# Nanobody variants against immunity protein Imm1

The target, immunity protein Imm1: MSVRLNKKALEHARKLVKQGKVVHDERDDWSEDAPSTDDENRFIDKHGWDEYALWHLGEDPDASEETKGRFSFPYGDFSKVHRCAVISLESRAAQNDHDDIAEETKRLLERIDGE

The starting nanobody, numbered sequentially along its chain: QVQLQESGGGLVQPGGSLRLSCAASGFPFSSHAMSWVRQAPGKGLEVVSDIWGGESFIYYADSVRGRFTISRDNAKNTLYLQMNSLKPEDTAVYYCAKLGFKTKTLTIIYRGPGTQVTVSS

The predicted pose of the binder on its target:
């Protein structure tokens, strides 16, 4: 089974954007704020896999429920949405024929940019 | 001056493994997203995997997810791709790439000369 849109994560991302919880990256550089593996593991340990899932627009329903491999297309650092992550997800989703994820990612970027 | 140099390619049988390395210089490696991109014979470029400086924002193409692992060593300015369970369709030239932004687009800014990976009986 291929990766599908995680609608709960999309709603979570939209809420964060509406609240202004967005990191706007510089055009020429990536953000140094991206979570480390340790940050990721600590988040899972403290908040559980359901909360971890909310931070990923893609989900593979055939993967084990409690594994990082089930979730793809991360869009933030467990606190704020990262604009650079959202930019990258559209082209990556389109490359893999995930048109629904690509379309929603484009719309999310428009919301981030105040459109 | 940005320089990227791939190594570790070669001929391997199906089911085998290879580890690619990319030595980077000329930019602040730890603060930039890096990518592995491949081009199979007669095909366009495919982004295989991305990794950000914090190592948590990792992307894998569906075709390699679960088999390939991207990593980086920021102290050594080196990007890696561990390729397991290789298949003939993984045959390609693999490029190390430095990513950047242009408007609303994640763009390949620089890439190396590439290293050939051939998976064949």

All structures and outcomes here are computed predictions, and none has been checked by experiment.

## Ala33→Leu and Trp52→Lys

Binder Ala33 rests against target Trp30, and binder Trp52 against target Trp30, Ala34 and Cys84. What do Ala33→Leu and Trp52→Lys do together?

The pair is predicted to be strongly deleterious, so the starting design stays. No reliable binding pose emerges. Putting a charge where an indole covered nonpolar surface is a plausible cause, though this design does not separate the two mutations.

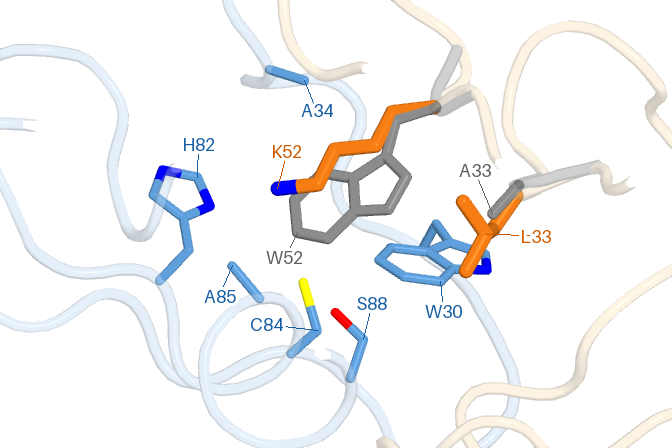
Trp52→Lys and Ala33→Leu overlaid on the earlier pose near target Trp30, Ala34 and Cys84, with old side chains gray, new ones orange and target residues blue. Each close-up shows one of several predicted models, with close polar atoms joined by dashes; the text counts only contacts that most of the models share.

## Gly100→Glu, Thr103→Ser, Lys104→Gly and Thr105→Val

In the binder's CDR3, Lys104 lies against target Leu109 and forms salt bridges with Asp113 and Glu115. Gly100 grazes target Trp30, Thr105 grazes target Ile87, and Thr103 has no steady partner. What follows from Gly100→Glu, Thr103→Ser, Lys104→Gly and Thr105→Val?

The set is predicted to be neutral and is not kept. Gly104 loses the salt bridges, Glu100 sits near the like charge of target Asp28, and the other two change little. The contacts do not explain why this costs nothing.

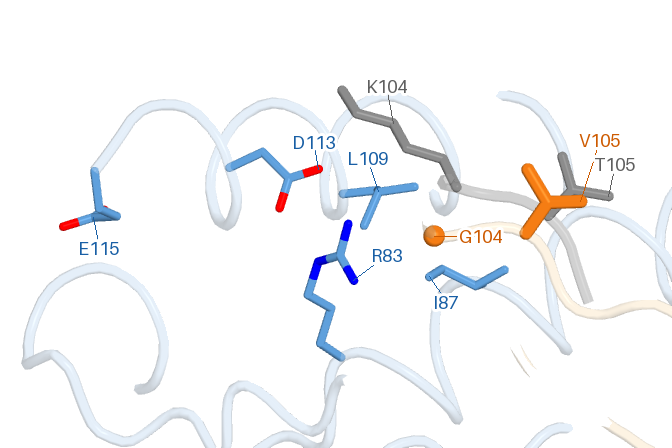
Lys104→Gly and Thr105→Val beside target Ile87, Leu109, Asp113 and Glu115.

## Thr105→Gln

Binder Thr105 only brushes target Ile87. Does Thr105→Gln, a longer polar side chain, make a difference?

The design ranks about the same, and threonine stays. Gln105 makes the same glancing contact, which suggests that this position contributes little.

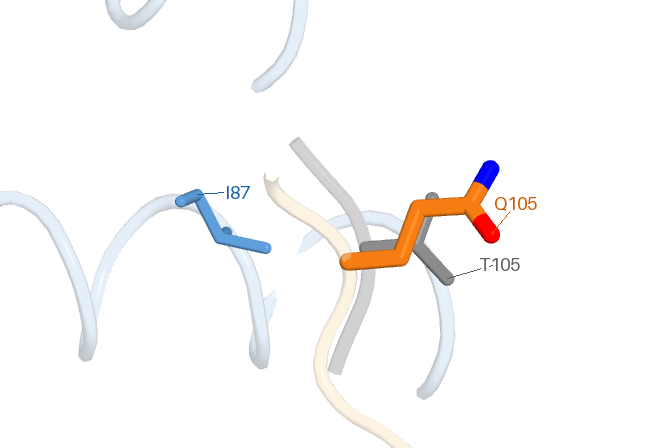
Thr105→Gln beside target Ile87.

## Ser31→Phe, His32→Tyr, Ser56→Leu and Phe101→Tyr

Binder Ser31 touches target Glu32, while His32 and Ser56 hydrogen-bond to target Asp29 and the Pro35 backbone, respectively. Binder Phe101 sits against target Trp30, Cys84 and Ile87. How do Ser31→Phe, His32→Tyr, Ser56→Leu and Phe101→Tyr fare?

Predicted affinity decreases sharply, and all four are dropped. The binder cannot be placed with confidence. Every mutation adds bulk and leucine lacks serine's hydroxyl, so crowding or a lost hydrogen bond may be responsible.

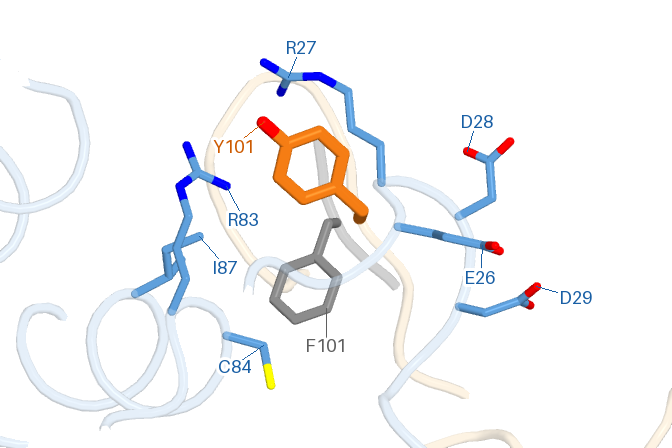
Phe101→Tyr overlaid on the earlier pose near target Arg27, Cys84 and Ile87.

## Ile109→Asp

Binder Ile109, in CDR3, makes no lasting contact with the target. What does Ile109→Asp do?

It is predicted to be beneficial and joins the best design so far. Asp109 forms a salt bridge with target Arg27, and binder Leu106 gains contact with target Arg92. The gain probably comes from giving an unused position a charge that complements its neighbor.

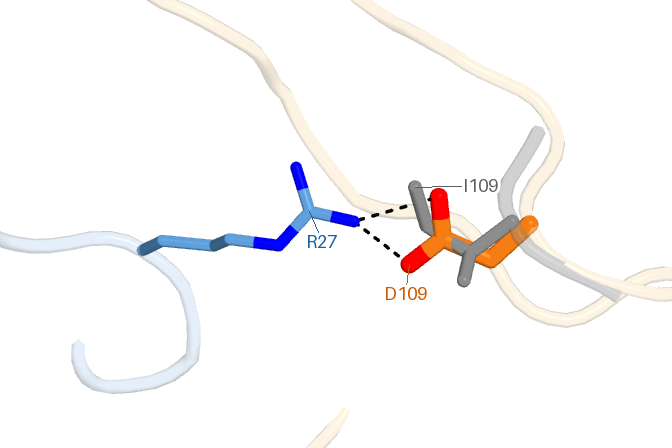
Ile109→Asp beside target Arg27.

## Trp52→Tyr

Binder Trp52, in CDR2, now contacts target Trp30, Ser31, Cys84 and Ala85. What is the effect of a smaller aromatic, Trp52→Tyr?

The design ranks worse, so tryptophan stays. Tyr52 still meets target Trp30 and adds a hydrogen bond to Ser88, but loses the other packing. Broad coverage by the indole seems worth more than that bond.

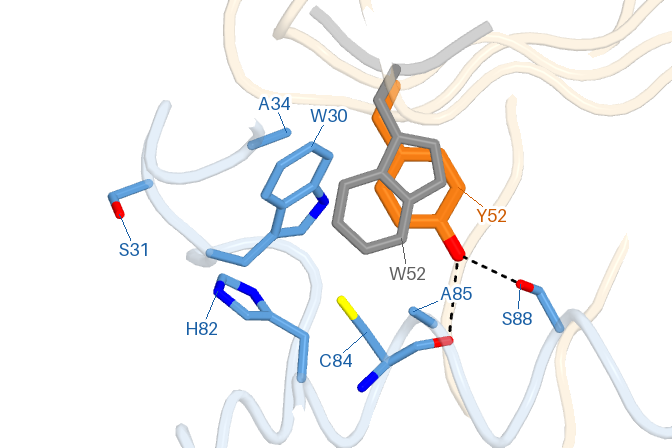
Trp52→Tyr among target Trp30, Cys84, Ala85 and Ser88.

## Asp50→Leu and Leu99→Met

Binder Asp50 forms a salt bridge with target Arg92, which binder Leu99 just reaches. What happens with Asp50→Leu and Leu99→Met?

The pair is predicted to be very harmful and is set aside. No dependable pose is found. Leaving the arginine without its acidic partner is a likely cost, although Asp50→Leu is not tested alone.

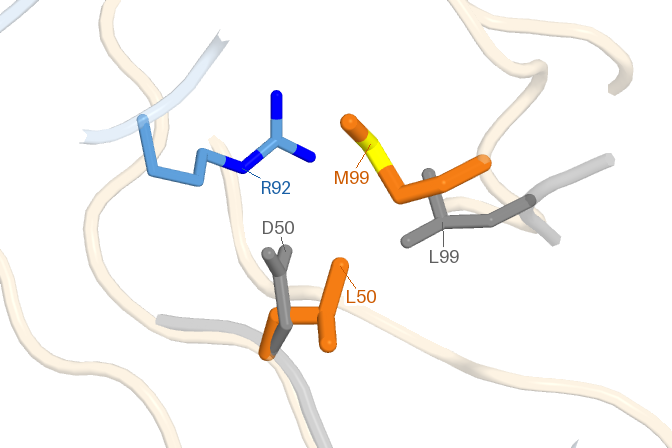
Asp50→Leu and Leu99→Met overlaid on the earlier pose near target Arg92.

## Trp52→Tyr and Lys104→Pro

Binder Trp52 covers the target patch around Trp30 and Cys84, while binder Lys104 pairs with target Asp113 and Glu115. How does Trp52→Tyr combine with Lys104→Pro?

This design ranks far worse and is discarded. Its placement on the target is uncertain. Tyrosine alone has a milder penalty, so proline probably adds to it, perhaps by constraining the CDR3 backbone.

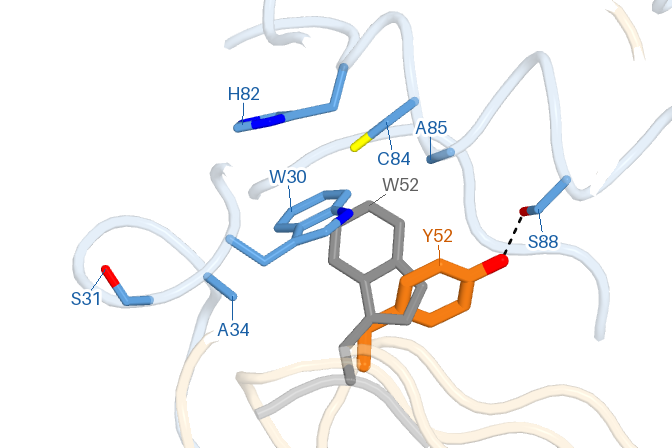
Trp52→Tyr near target Trp30, Ser31, Cys84 and Ala85.

## Ser35→Arg and Phe101→Ile

Binder Ser35 grazes target Arg92. Binder Phe101 lies against target Arg27, Cys84 and Ile87, with a backbone hydrogen bond to Arg27. What do Ser35→Arg and Phe101→Ile bring?

They are computed to be highly unfavorable, and neither is kept. Without a trustworthy pose the cause is conjecture: the new arginine may crowd and repel target Arg92, and isoleucine may fill the ring's space poorly.

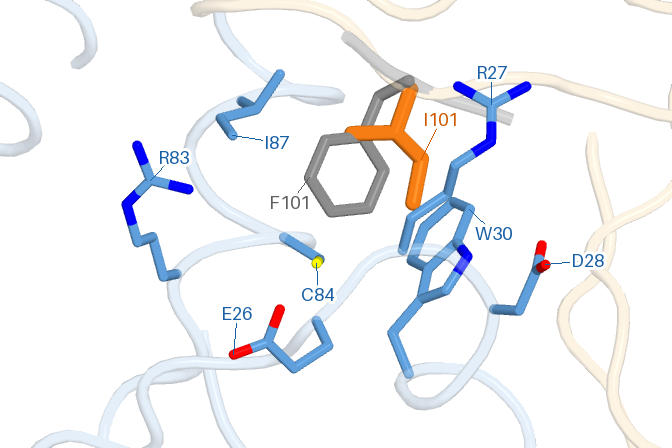
Phe101→Ile overlaid on the earlier pose near target Arg27, Cys84 and Ile87.

## Phe57→Thr

Binder Phe57, in CDR2, nestles among target Ala34, Pro74, Gly76, His82 and Ala85. How does Phe57→Thr compare?

Predicted affinity decreases, and phenylalanine stays. Thr57 only skims target Pro74. Binder Ser56 also loses packing against target Pro35, though binder Tyr59 gains some against target Asn96. Threonine is probably too small to span this largely nonpolar patch.

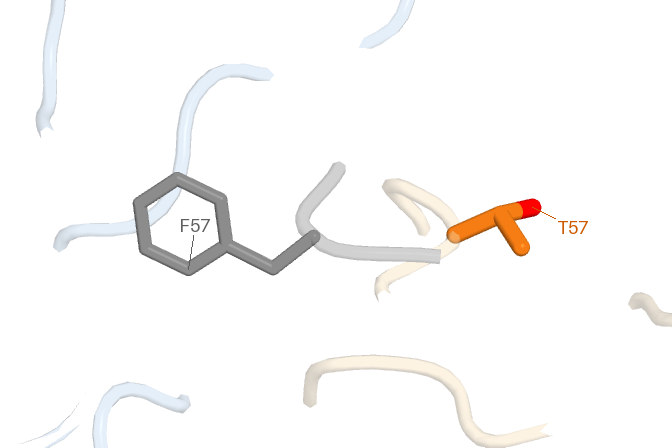
Phe57→Thr, with the old binder overlaid on the new pose and no target residue near enough to be drawn.

## Ala33→Leu and Leu106→Ile

Binder Ala33 and Leu106 both touch target Trp30, and Leu106 also meets target Ser88 and Arg92. Where do Ala33→Leu and Leu106→Ile lead?

The design ranks better, and both mutations are carried forward. Leu33 brushes target Ser31, while Ile106 keeps target Ser88 and Arg92. These contacts do not account for the gain. Leucine's acceptance here does point to Trp52→Lys as the main problem in their earlier pairing.

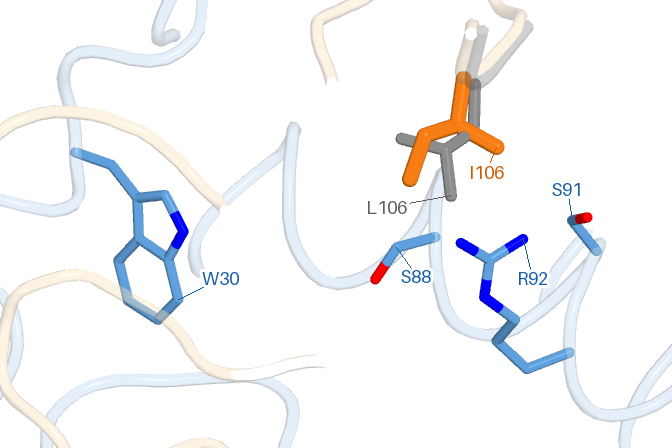
Leu106→Ile beside target Trp30, Ser88 and Arg92.

## Lys104→Tyr

Binder Lys104 lies along target Leu109 and pairs with Asp113 and Glu115. What does Lys104→Tyr change?

It is predicted to be deleterious, so lysine stays. Tyr104 retains the leucine contact but neither salt bridge, and binder Leu33 gains a backbone hydrogen bond to target Ser31. Lost charge may contribute, but glycine here was part of a neutral set, so the ring's bulk may matter too.

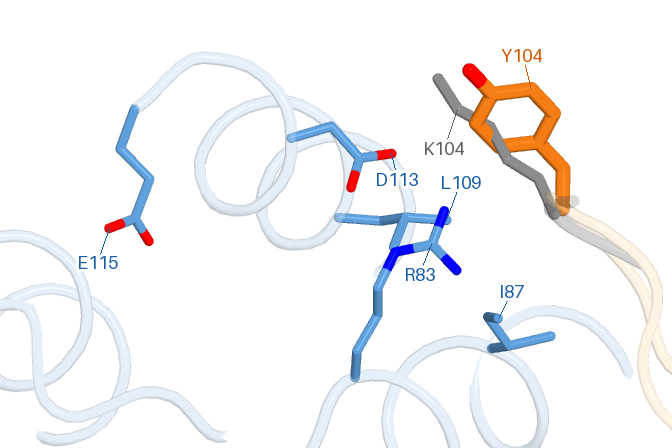
Lys104→Tyr beside target Leu109, Asp113 and Glu115.

## Trp52→Val, Glu55→Tyr, Ser56→Arg and Phe101→Trp

Binder Trp52 contacts target Trp30, Cys84 and Ala85, and binder Phe101 contacts target Glu26, Arg27, Cys84 and Ile87. Binder Glu55 grazes target Pro35, whose backbone hydrogen-bonds to binder Ser56. What results from Trp52→Val, Glu55→Tyr, Ser56→Arg and Phe101→Trp?

Predicted affinity decreases greatly, and the set is dropped. Tyr55 and Arg56 make new contacts, including a salt bridge from Arg56 to target Glu40. However, Val52 keeps only target Trp30, Trp101 loses target Glu26 and Cys84, and binder Ile106 leaves target Arg92. The added contacts apparently cannot repay the lost packing.

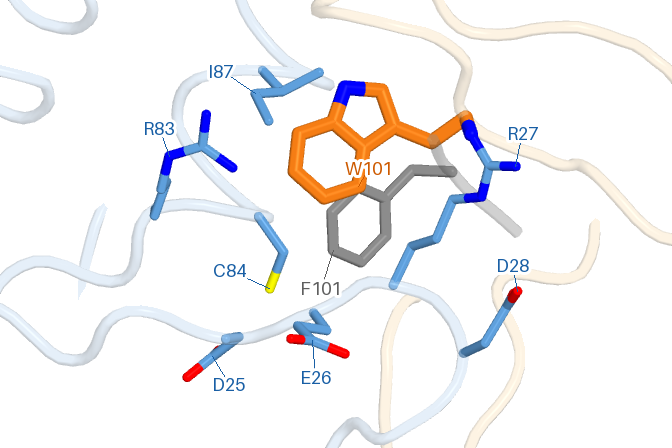
Phe101→Trp among target Glu26, Arg27, Cys84 and Ile87.

## His32→Gln, Leu33→Arg, Thr103→Arg and Lys104→Leu

Binder His32 and Leu33 lightly touch target Ser31. Binder Thr103 makes a backbone hydrogen bond to target Arg83, and Lys104 pairs with target Asp113 and Glu115. How do His32→Gln, Leu33→Arg, Thr103→Arg and Lys104→Leu perform?

Together they are predicted to be strongly harmful and are not kept. No convincing pose remains. Arginine may be too large at 33 or repelled by target Arg83 at 103, and leucine cannot form salt bridges, but these effects cannot be separated.

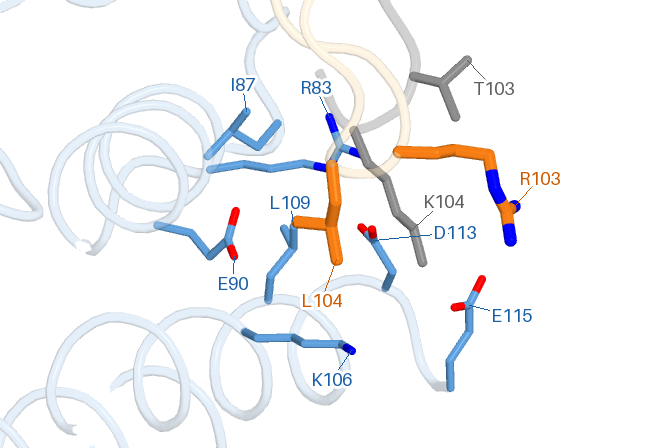
Lys104→Leu and Thr103→Arg near target Arg83, Leu109, Asp113 and Glu115.

## Lys104→Gly and Thr105→Arg

Binder Lys104 engages target Leu109, Asp113 and Glu115, while binder Thr105 skims target Ile87. What if the positive charge moves along the loop, through Lys104→Gly and Thr105→Arg?

The move is computed to be unfavorable, leaving the best design so far unchanged. Arg105 only grazes Ile87 and does not take over the salt bridges. Binder His32 gains packing, but Ser56 and Ile106 lose theirs against target Pro35 and Arg92. Since Gly104 was tolerated in another combination, its cost may depend on its neighbors.

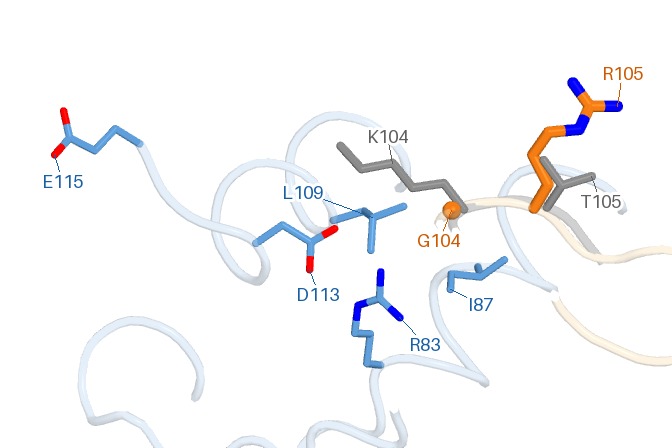
Lys104→Gly and Thr105→Arg near target Arg83, Ile87, Asp113 and Glu115.

## Tyr59→Leu and Ile106→Tyr

Binder Tyr59 leans on target Phe73 and Arg92 and hydrogen-bonds to Gln95 and Asn96. Binder Ile106 meets target Ser88 and Arg92. What comes of Tyr59→Leu with Ile106→Tyr?

The design ranks worse and is set aside. Leu59 adds contact with target Leu89 but loses the hydrogen bonds, and Tyr106 shifts from target Ser88 to Ser91. Binder Trp52 also trades target Cys84 for Ser88. Either the missing hydroxyl at 59 or the bulk at 106 could be responsible.

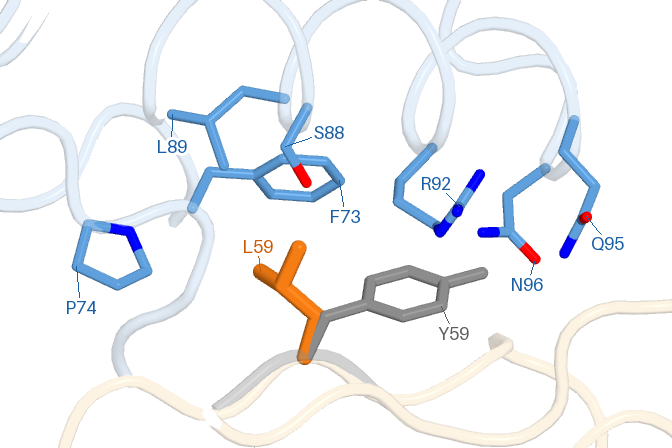
Tyr59→Leu among target Phe73, Leu89, Arg92, Gln95 and Asn96.

## Ile106→Trp

Binder Ile106 rests on the target helix bearing Ser88 and Arg92. How does Ile106→Trp fare?

It is predicted to be harmful, so isoleucine stays. Trp106 settles against target Ser91 instead. Binder Phe101 gains target Ser88, but binder Ser56 and Tyr59 lose packing against target Pro35 and Phe73. The large ring probably nudges the binder out of position.

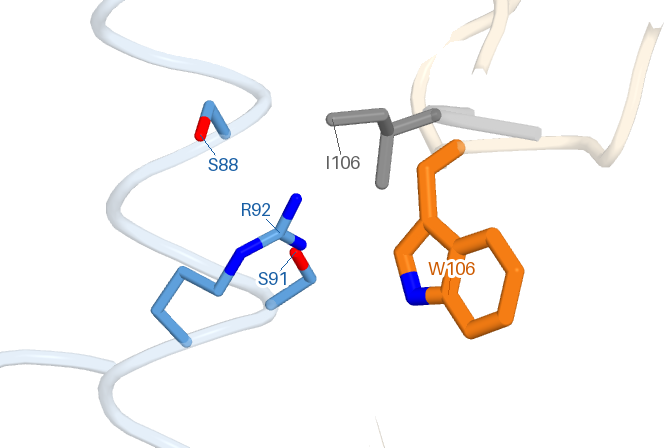
Ile106→Trp beside target Ser88, Ser91 and Arg92.

## Ser31→Tyr, Leu99→Met, Lys102→Arg and Lys104→Arg

Binder Ser31 touches target Glu32, Leu99 grazes target Asp28 and Arg92, Lys102 has no steady partner, and Lys104 engages target Leu109, Asp113 and Glu115. What do Ser31→Tyr, Leu99→Met, Lys102→Arg and Lys104→Arg do?

Predicted affinity increases, and all four are kept. Tyr31, Met99 and Arg104 retain their predecessors' partners, while Arg102 just reaches target Glu26 and Ile87. Binder Phe101 gains packing against target Ser88, and Ser56 loses it against target Pro35. Larger side chains that preserve the charges may fit more snugly, but no single mutation can be credited.

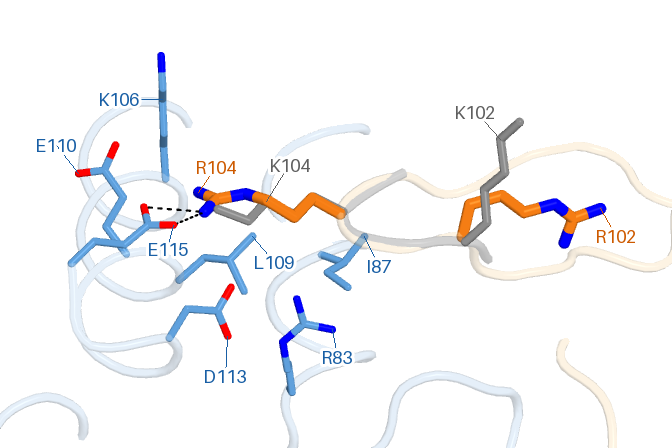
Lys104→Arg and Lys102→Arg near target Ile87, Leu109, Asp113 and Glu115.

## What Imm1 wants from a binder

The best design overall: QVQLQESGGGLVQPGGSLRLSCAASGFPFSYHLMSWVRQAPGKGLEVVSDIWGGESFIYYADSVRGRFTISRDNAKNTLYLQMNSLKPEDTAVYYCAKMGFRTRTITIDYRGPGTQVTVSS

It carries Ser31→Tyr, Ala33→Leu, Leu99→Met, Lys102→Arg, Lys104→Arg, Leu106→Ile and Ile109→Asp. It ranks far better than the start, and its interface is predicted with moderate confidence.

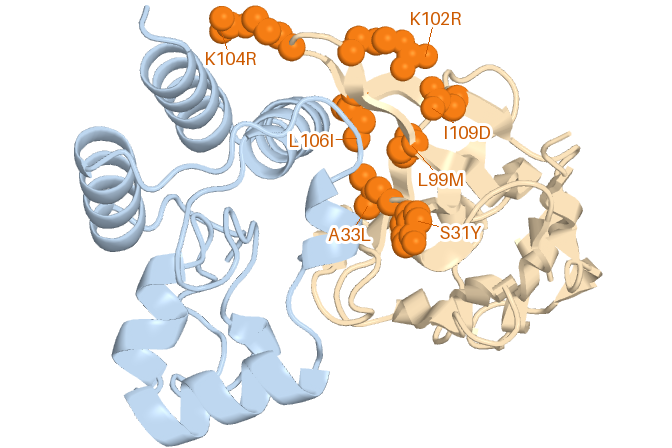
The final complex, with the target pale blue, the binder pale orange and side chains that differ from the start as orange spheres.

The predictions favor an aromatic core on the binder: Trp52 against target Trp30, Cys84 and Ala85, Phe57 against target Pro35 and Pro74, and Phe101 against target Cys84 and Ile87. Single mutations support the first two, while Phe101 is changed only in combinations.

Around this core they favor complementary polar groups: binder Asp50 opposite target Arg92, binder Tyr59 bonding to target Gln95 and Asn96, and arginine or lysine at binder position 104 facing target Asp113 and Glu115, although one neutral design lacks that charge. Aspartate at binder position 109 is also favored, though its salt bridge is absent from the final model. Framework residues Val47, Asp62 and Arg65 contact the target but are never varied.

The predictions argue against shrinking binder positions 52 or 57, against replacing the compact aliphatic residue at 106 with a large ring, and, less certainly, against introducing arginine at 35 or 103, close to the target's own arginines.